Side-chain swaps in a minibinder against a Spirosoma chemoreceptor zinc-binding protein

The binder covered a mostly helical surface of the chemoreceptor zinc-binding protein from Spirosoma, where leucine, isoleucine and aromatic side chains lay among polar and acidic ones. None of these designs was made or assayed, and all structures and outcomes were computed.

Target sequence, possibly a single domain: MHCRKNDPHRVEQRTGQEDLLAYWLTAIAEFHSLHTQLSDCLAVHNHSLTSSPETAQWIGQCSVRQVKTLIATMHNELEALLNDANQFERLTKREGYEQLATHVNHVRHLNQQAKTLLCLASLPTG

Starting binder, 72 residues: SKIIIEVLDKIIKFLLKKLRDNPEDESWIKILRQAVRTRYIYVNGTEYSPEQEKEIEKELDELLEKVKKEKQ

A model of the two together, with the target as the first chain:
Amino acid sequence: MHCRKNDPHRVEQRTGQEDLLAYWLTAIAEFHSLHTQLSDCLAVHNHSLTSSPETAQWIGQCSVRQVKTLIATMHNELEALLNDANQFERLTKREGYEQLATHVNHVRHLNQQAKTLLCLASLPTG
Amino acid sequence: SKIIIEVLDKIIKFLLKKLRDNPEDESWIKILRQAVRTRYIYVNGTEYSPEQEKEIEKELDELLEKVKKEKQ
């Protein structure tokens, strides 16, 4: 069985600086797409509010509060990335590798949370 | 949003330094391409189409040509 399913909590076994940077770039591009999808999902929900107060708190099977919280968390994590910006210039050091790997795993974790909420949001409310 | 573009620009600068000594290194060129693509997504706010892919490759070619001129 060669099919490797989702394993968003682990970085690939390859350890080169090139591999980690490529993983980070992939994760960051996906992060943008998912943040946009969550934001669009919330915007569509808010625009179509003609339902009861009880159902207005839900987008499918996921709460509006959960979506808003994750959007804010993803935004705040971009700001944290800036605080580490000098560390990318130090990527040739072992400490830089560990920090980059930690960053990749954190971004992938947020991406998985976003995928989960988008999946729940696509289900019938009820 | 401009924050991640600044980080991506720093990464692109780093990659161009790596390519200055060896401009034909396909491993670093692939990563540079990926960085340029990711930056394009953040700047334009959209996933890219075939037409936008051509724009991205044009930007990459311009960066690589600049590296070759600076090596000379």

At the start, the binder's first helix laid I3, I4, V7 and I11 across target L21, W24, I28 and L82. Its second helix, from W28 to Y42, ran from target E18 past L25 to H32. All swaps were in the binder, and each trial was built on and compared with the working design, the best up to that point.

Trial 1 was K10E/A35T/T38N. Versus the starting design, it was predicted to be a far weaker binder. Binder A35 and T38 had rested on target L25 and A29, while K10 grazed target N86 and E89. The variant could not be placed reliably. Added polarity over a nonpolar patch, or an acid near target E89, may have been responsible.

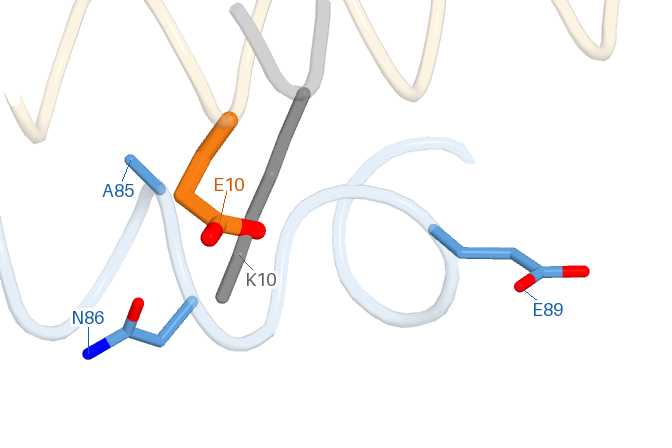
K10E near target A85, N86 and E89, with the old side chain gray, the new one orange and target residues blue. In every panel, a dashed line is a polar contact in that particular model; the text goes by what most predictions agree on, which may be fewer bonds.

Trial 2 was I4V/K18Q, and the computed verdict was strongly detrimental. The shorter residue 4 left target W24 and I28 for L78, and residue 18 lost a faint touch on target T92. New packing elsewhere, including binder I11 against target F88, apparently did not compensate. Neither swap could be blamed separately.

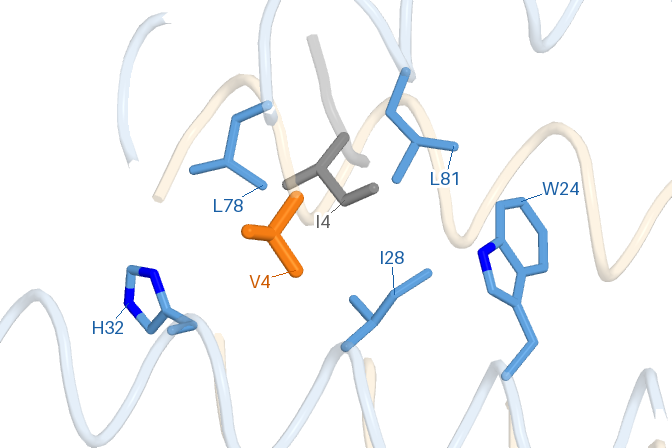
I4V with target W24, I28, H32, L78 and L81.

Trial 3, D25N/T38V/T46V, gave a stronger predicted binder and became the working design. Binder V38 leaned on target L25, whereas T38 had met A29. Valine has a methyl in place of threonine's hydroxyl, which plausibly suited that greasy patch. The binder's loop residues N25 and V46 only brushed target E18 and H32. Along the first helix, K10 gained a hydrogen bond to the backbone of target N86, and I11 and F14 reached target F88 and T92, respectively.

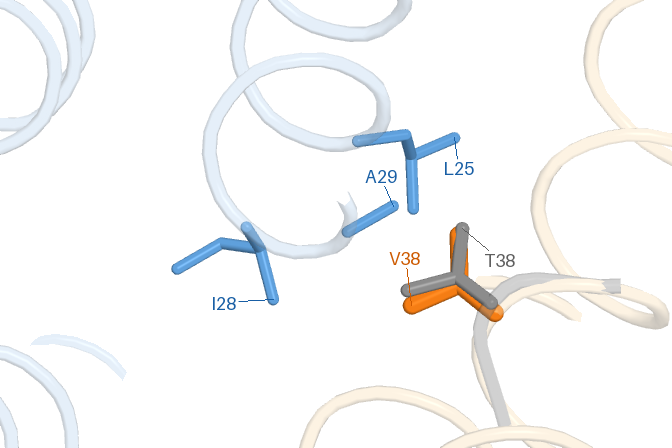
T38V with target L25, I28 and A29.

In trial 4, V7I/I11V lost to the working design on predicted binding. Binder I7 added target L82 and F88 to its contacts with W24 and A85, and V11 still met target L21, W24 and F88. However, hydrogen bonds from binder K10 to the target N86 backbone and from binder E47 to target S33 disappeared. Extra bulk at position 7 may have changed how the helix sat.

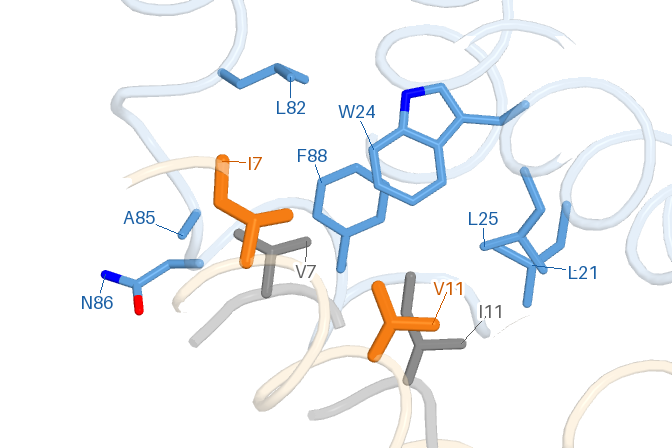
V7I/I11V with target L21, W24, L82, A85 and F88.

Trial 5 was I11A/N22D/K66E. Versus the working design, it was expected to bind far more weakly. Binder A11 kept target W24 but gave up L21 and F88, the whole binder shifted, and its K10 and F14 lost their holds on the target N86 backbone and T92. Binder positions 22 and 66 had no lasting target contact before or after, although their added negative charge could have mattered too.

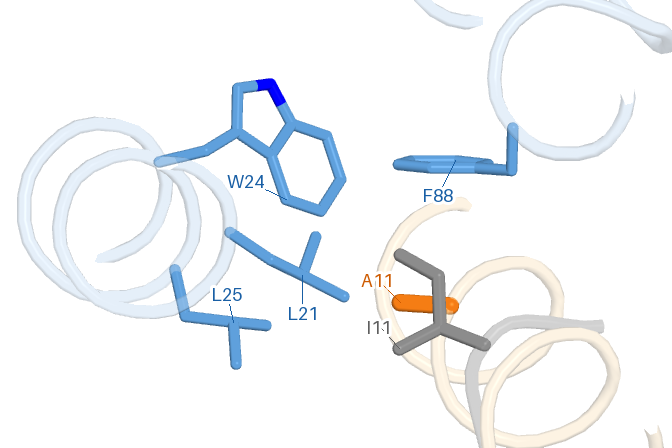
I11A with target L21, W24, L25 and F88.

Trial 6, I3M/L8M/K10L, was computed to be highly detrimental. Binder I3 had lain against target L82 and N83, L8 had skimmed target W24 and L25, and K10 had hydrogen-bonded to target N86 while lying along F88. Leucine cannot form side-chain hydrogen bonds, a possible cost, but no dependable bound structure emerged to show the cause.

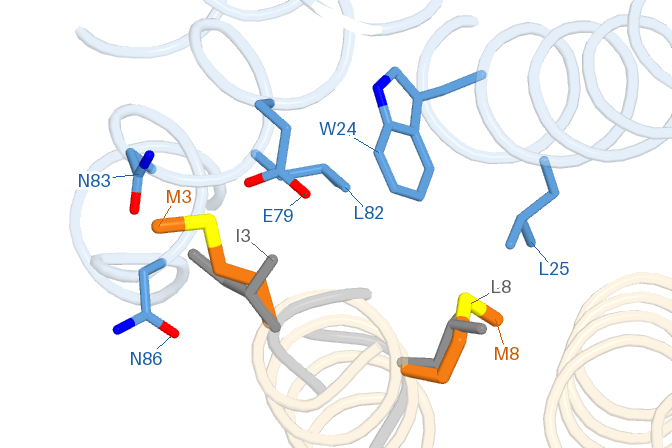
I3M/L8M laid onto the earlier design's pose, near target W24, L25, L82 and N83.

Trial 7, Q34W/Y42W, gave a much weaker predicted binder. Binder Q34 had hydrogen-bonded to target T26 and the A22 backbone, and binder Y42 had bonded to the target I28 backbone while resting against H32. The variant's placement was uncertain. Tryptophan cannot reproduce a glutamine amide's bonding, and the added bulk may have been hard to accommodate.

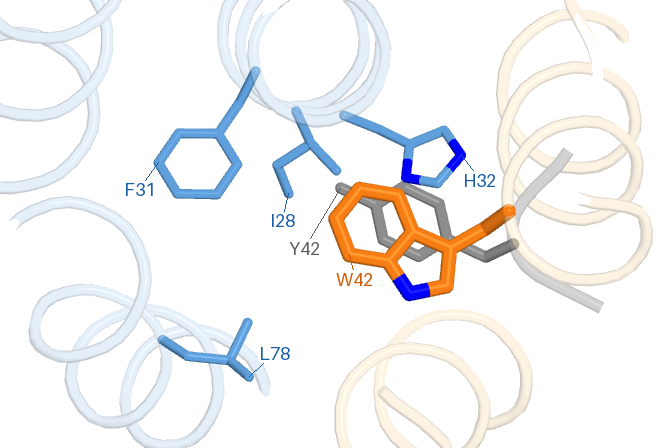
Y42W with target I28, F31, H32 and L78.

In trial 8, I4V/G45N won on predicted binding and was carried forward. Binder G45 had scarcely reached target H32, whereas N45 hydrogen-bonded to it. Binder V4 retained target L82 and added L78, though K10 lost its bond to the target N86 backbone. The new loop bond was an attractive explanation, since I4V had also been part of the loss in trial 2, but both the background and the partner swap differed there.

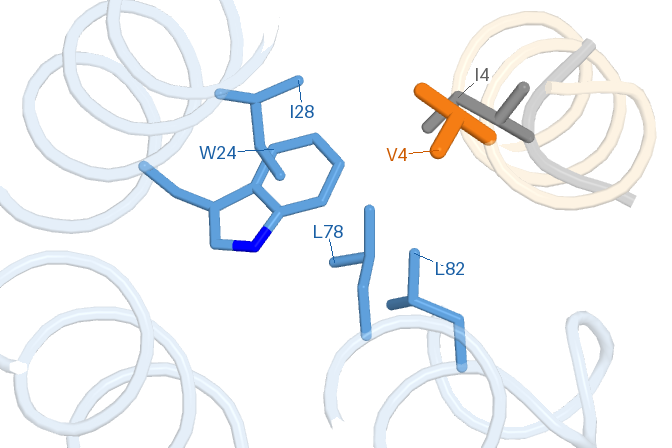
I4V with target W24, I28, L78 and L82.

Trial 9 was E6D/L15Q/E47D. Versus the working design, it was modelled as about equally good, and it was not kept. Binder residue 6 stayed off the target and residue 15 remained at the fringe of target L21. The shorter D47 lost the hydrogen bond to target S33, perhaps offset by a new salt bridge between binder K18 and target E18.

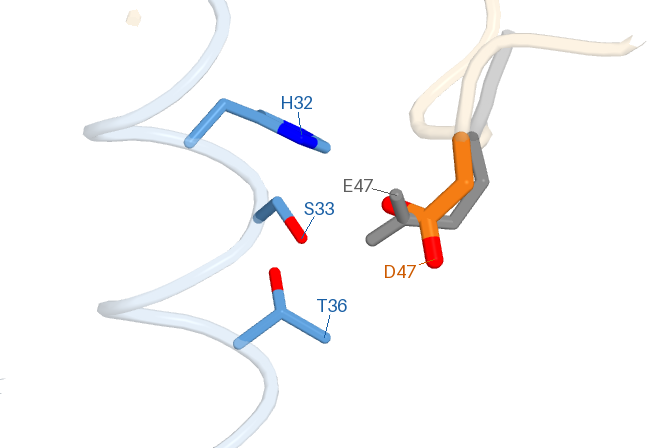
E47D with target H32, S33 and T36.

Trial 10 was S27E/Y42W, and the computed verdict was inconsequential, so the working design stood. Binder W42 preserved tyrosine's bond to the target I28 backbone and extended its packing to F31 and L78. Binder E27, however, brought a negative charge close to target E18. The effects may have cancelled, or both may have been small.

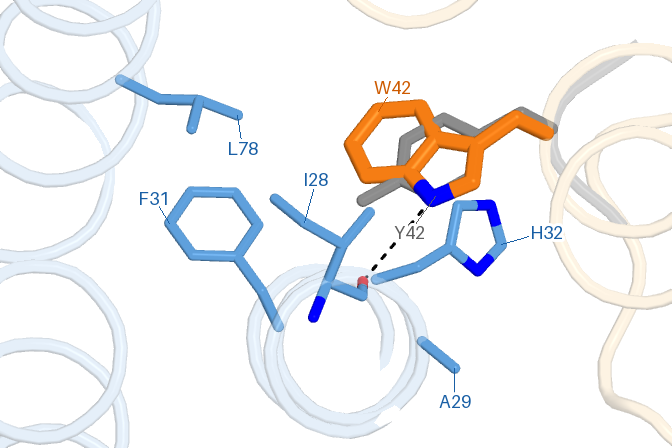
Y42W with target I28, A29, F31, H32 and L78.

Trial 11, I3K/V7A/I11A, gave a stronger predicted binder and became the working design. Binder residue 3 traded packing against target L82 for a salt bridge with E79. Both alanines still touched target W24, and A11 kept target F88. Binder L8 now reached target I28, while K10 and F14 settled against target F88. I11A had been part of a large loss in trial 5, so context seemed to matter. Shrinking positions 7 and 11 together, a helical turn apart, may have let the helix seat evenly.

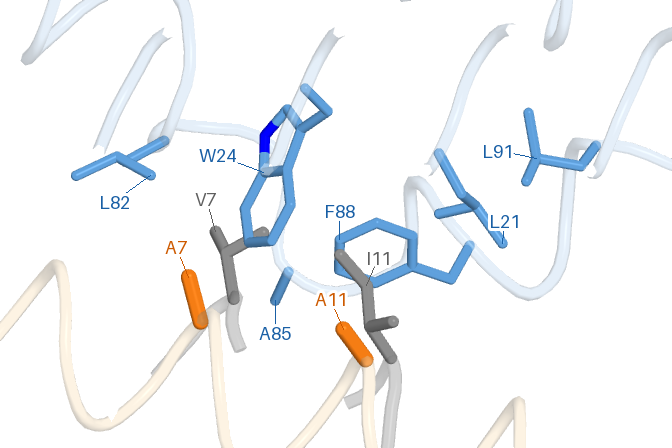
V7A/I11A with target L21, W24, L82, A85, F88 and L91.

In trial 12, I41F/Y42W lost heavily on predicted binding. Binder F41 made only glancing contact with target H32, where isoleucine had packed. Binder W42 reached target F31 but lacked the bond to the I28 backbone, and the bond from binder E47 to target S33 also went. Because W42 had been tolerated in trial 10, suspicion fell on F41 or on having large rings side by side.

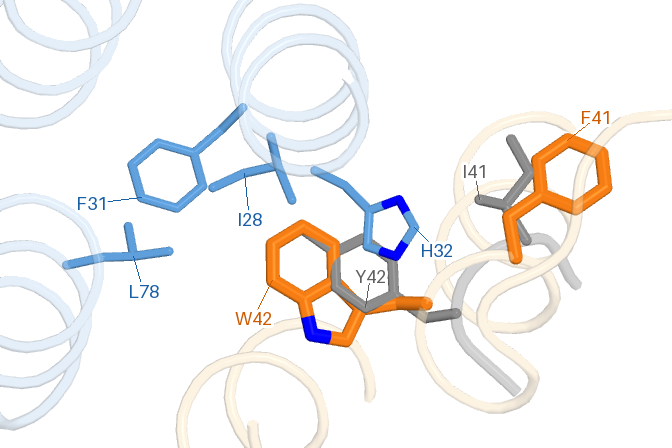
I41F/Y42W with target I28, F31, H32 and L78.

Trial 13 was K3R/A7I. Versus the working design, it was predicted to be the weaker binder. Binder R3 kept the salt bridge to target E79 and added a hydrogen bond to N83, while I7 spread from target W24 to L82, N86 and F88. These richer contacts did not explain the loss, although isoleucine at position 7 had also accompanied the decline in trial 4.

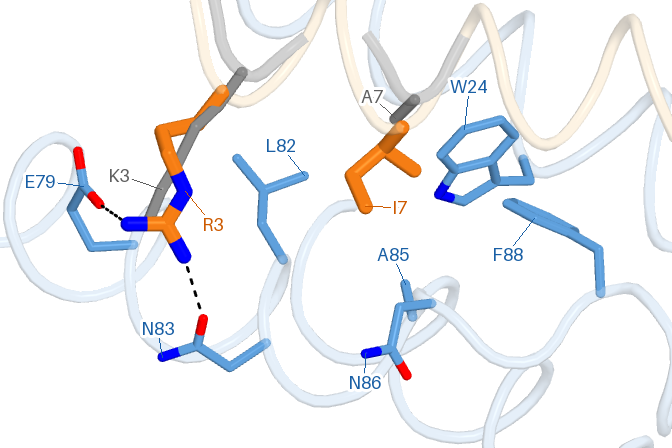
K3R/A7I with target W24, E79, L82, N83, N86 and F88.

Trial 14, K3E/W28Y/E47T, was computed to be detrimental. Binder E3 faced target E79 with a like charge in place of the salt bridge. Binder W28 had covered target Q17, E18 and L21, but the smaller tyrosine held only E18, and T47 let go of target S33. Any of these could have contributed.

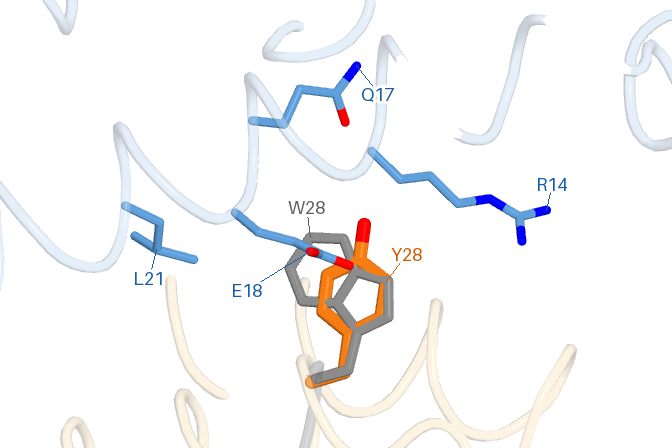
W28Y with target R14, Q17, E18 and L21.

Trial 15, L8F/Q34R, gave a far weaker predicted binder. Binder L8 had fitted against target W24 and I28, and Q34 had bonded to target A22 and T26. No trustworthy complex emerged, so crowding by phenylalanine remained a guess. As in trial 7, the loss of Q34 coincided with the loss of a defined binding mode.

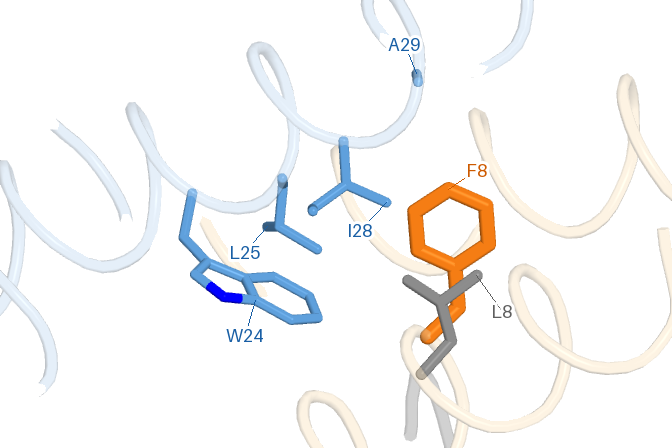
L8F with target W24, L25, I28 and A29.

In trial 16, L8I/K10L/V46I fell behind the working design on predicted binding. The swapped residues kept their target partners: W24 and I28 for position 8, F88 for position 10 and, faintly, H32 for position 46. Elsewhere, binder A11 came off target W24 and binder W28 came off target L21, suggesting that the new shapes disturbed the wider fit.

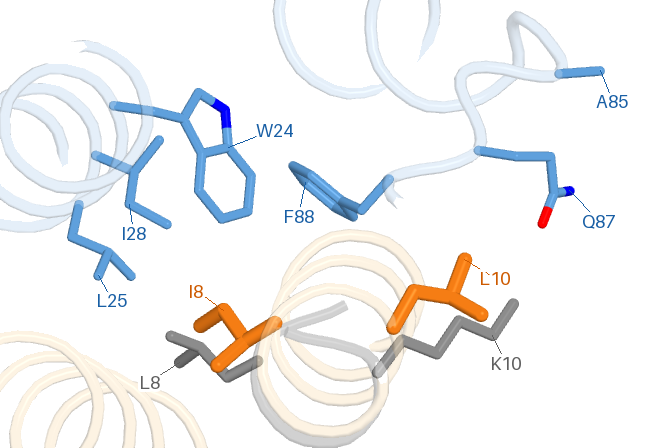
L8I/K10L with target W24, L25, I28, A85, Q87 and F88.

Trial 17 was K10I/A11P/I31M. Versus the working design, it was expected to bind much more weakly. Binder I10 stayed on target F88, and M31 extended from target E18 to L21 and A22. But binder P11 and F14 both left target F88, and the salt bridge from K3 to target E79 broke. Proline lacks the backbone hydrogen that helical bonding needs, so it may have distorted the first helix.

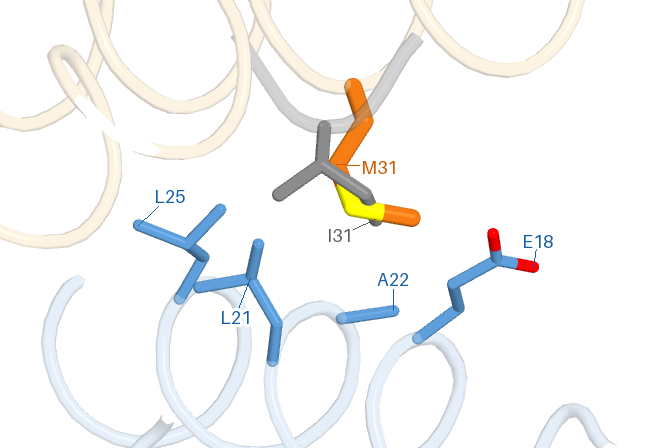
I31M with target E18, L21, A22 and L25.

Trial 18 was A11Y/V38Y/E47T, and the computed verdict was strongly detrimental. Binder Y11 added contacts with target L21 and L25, including a bond to the L21 backbone, but binder L8 lost target W24 and I28. Residue 38 also gave up target I28, and residue 47 lost target S33. The tyrosines may have propped the helices away from the surface.

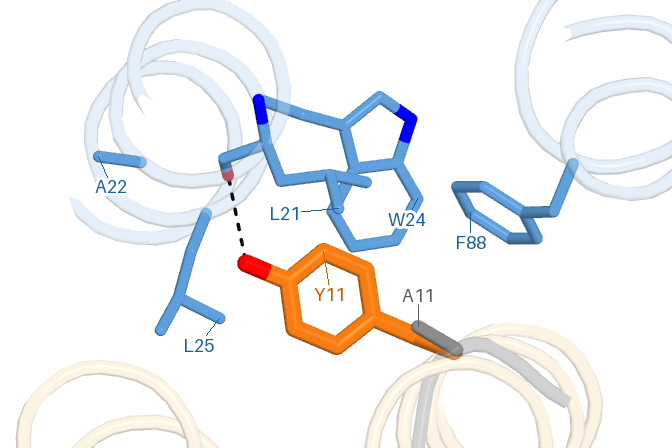
A11Y with target L21, A22, W24, L25 and F88.

Trial 19, V4S/N25S, gave a weaker predicted binder. Binder V4 had nestled against target L82, whereas serine only skimmed L78 and L82, and the neighbouring K3 lost its salt bridge to target E79. Binder residue 25 lost a marginal touch on target E18. A small polar side chain was probably a poor match for those leucines.

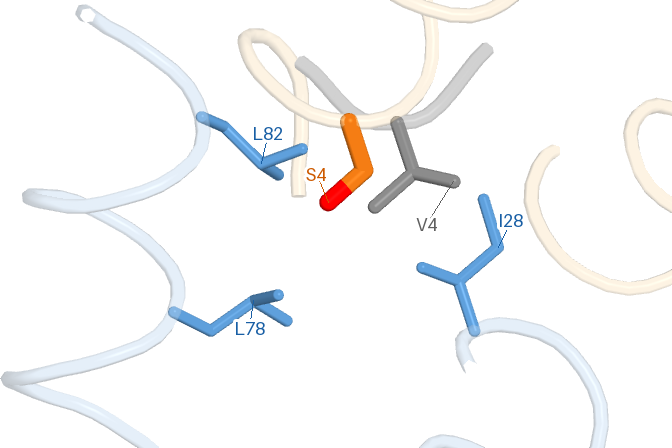
V4S with target I28, L78 and L82.

The best design overall came from trial 11. It carried I3K/I4V/V7A/I11A/D25N/T38V/G45N/T46V and was predicted to bind far better than the start, with a confidently modelled interface.

Final sequence: SKKVIEALDKAIKFLLKKLRDNPENESWIKILRQAVRVRYIYVNNVEYSPEQEKEIEKELDELLEKVKKEKQ

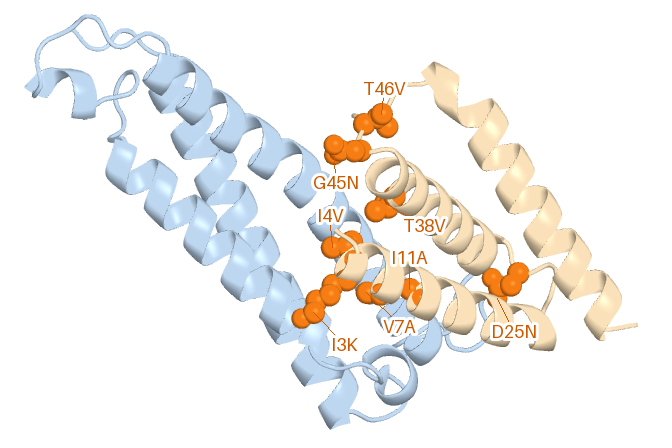
The final complex, with the target pale blue, the binder pale orange and side chains that differ from the start as orange spheres.

Because swaps always came in groups, the preferences at single positions remained inferences. Along the binder's first helix, the predictions favored a low nonpolar face over target W24 and F88, with alanines at 7 and 11 together, flanked by L8, K10 and F14. They also favored an aliphatic residue at 4 against target L82 and lysine at 3 opposite target E79. Along the second helix, the favored design had W28 over target Q17, E18 and L21, Q34 bonding to target A22 and T26, and compact, nonpolar A35 and V38 on target L25. Binder I41 and Y42 covered target H32, with Y42 also bonding to the target I28 backbone, and the polar loop residues N45 and E47 bonded to target H32 and S33.

The predictions went against variants with isoleucine at binder position 7, proline or tyrosine at 11, serine at 4, an acid at 3, or asparagine or tyrosine at 38, and against every variant that replaced L8, K10 or Q34. Larger side chains often touched more of the target without improving predicted binding, so the fit of the whole helix appeared to matter more than the reach of any one residue.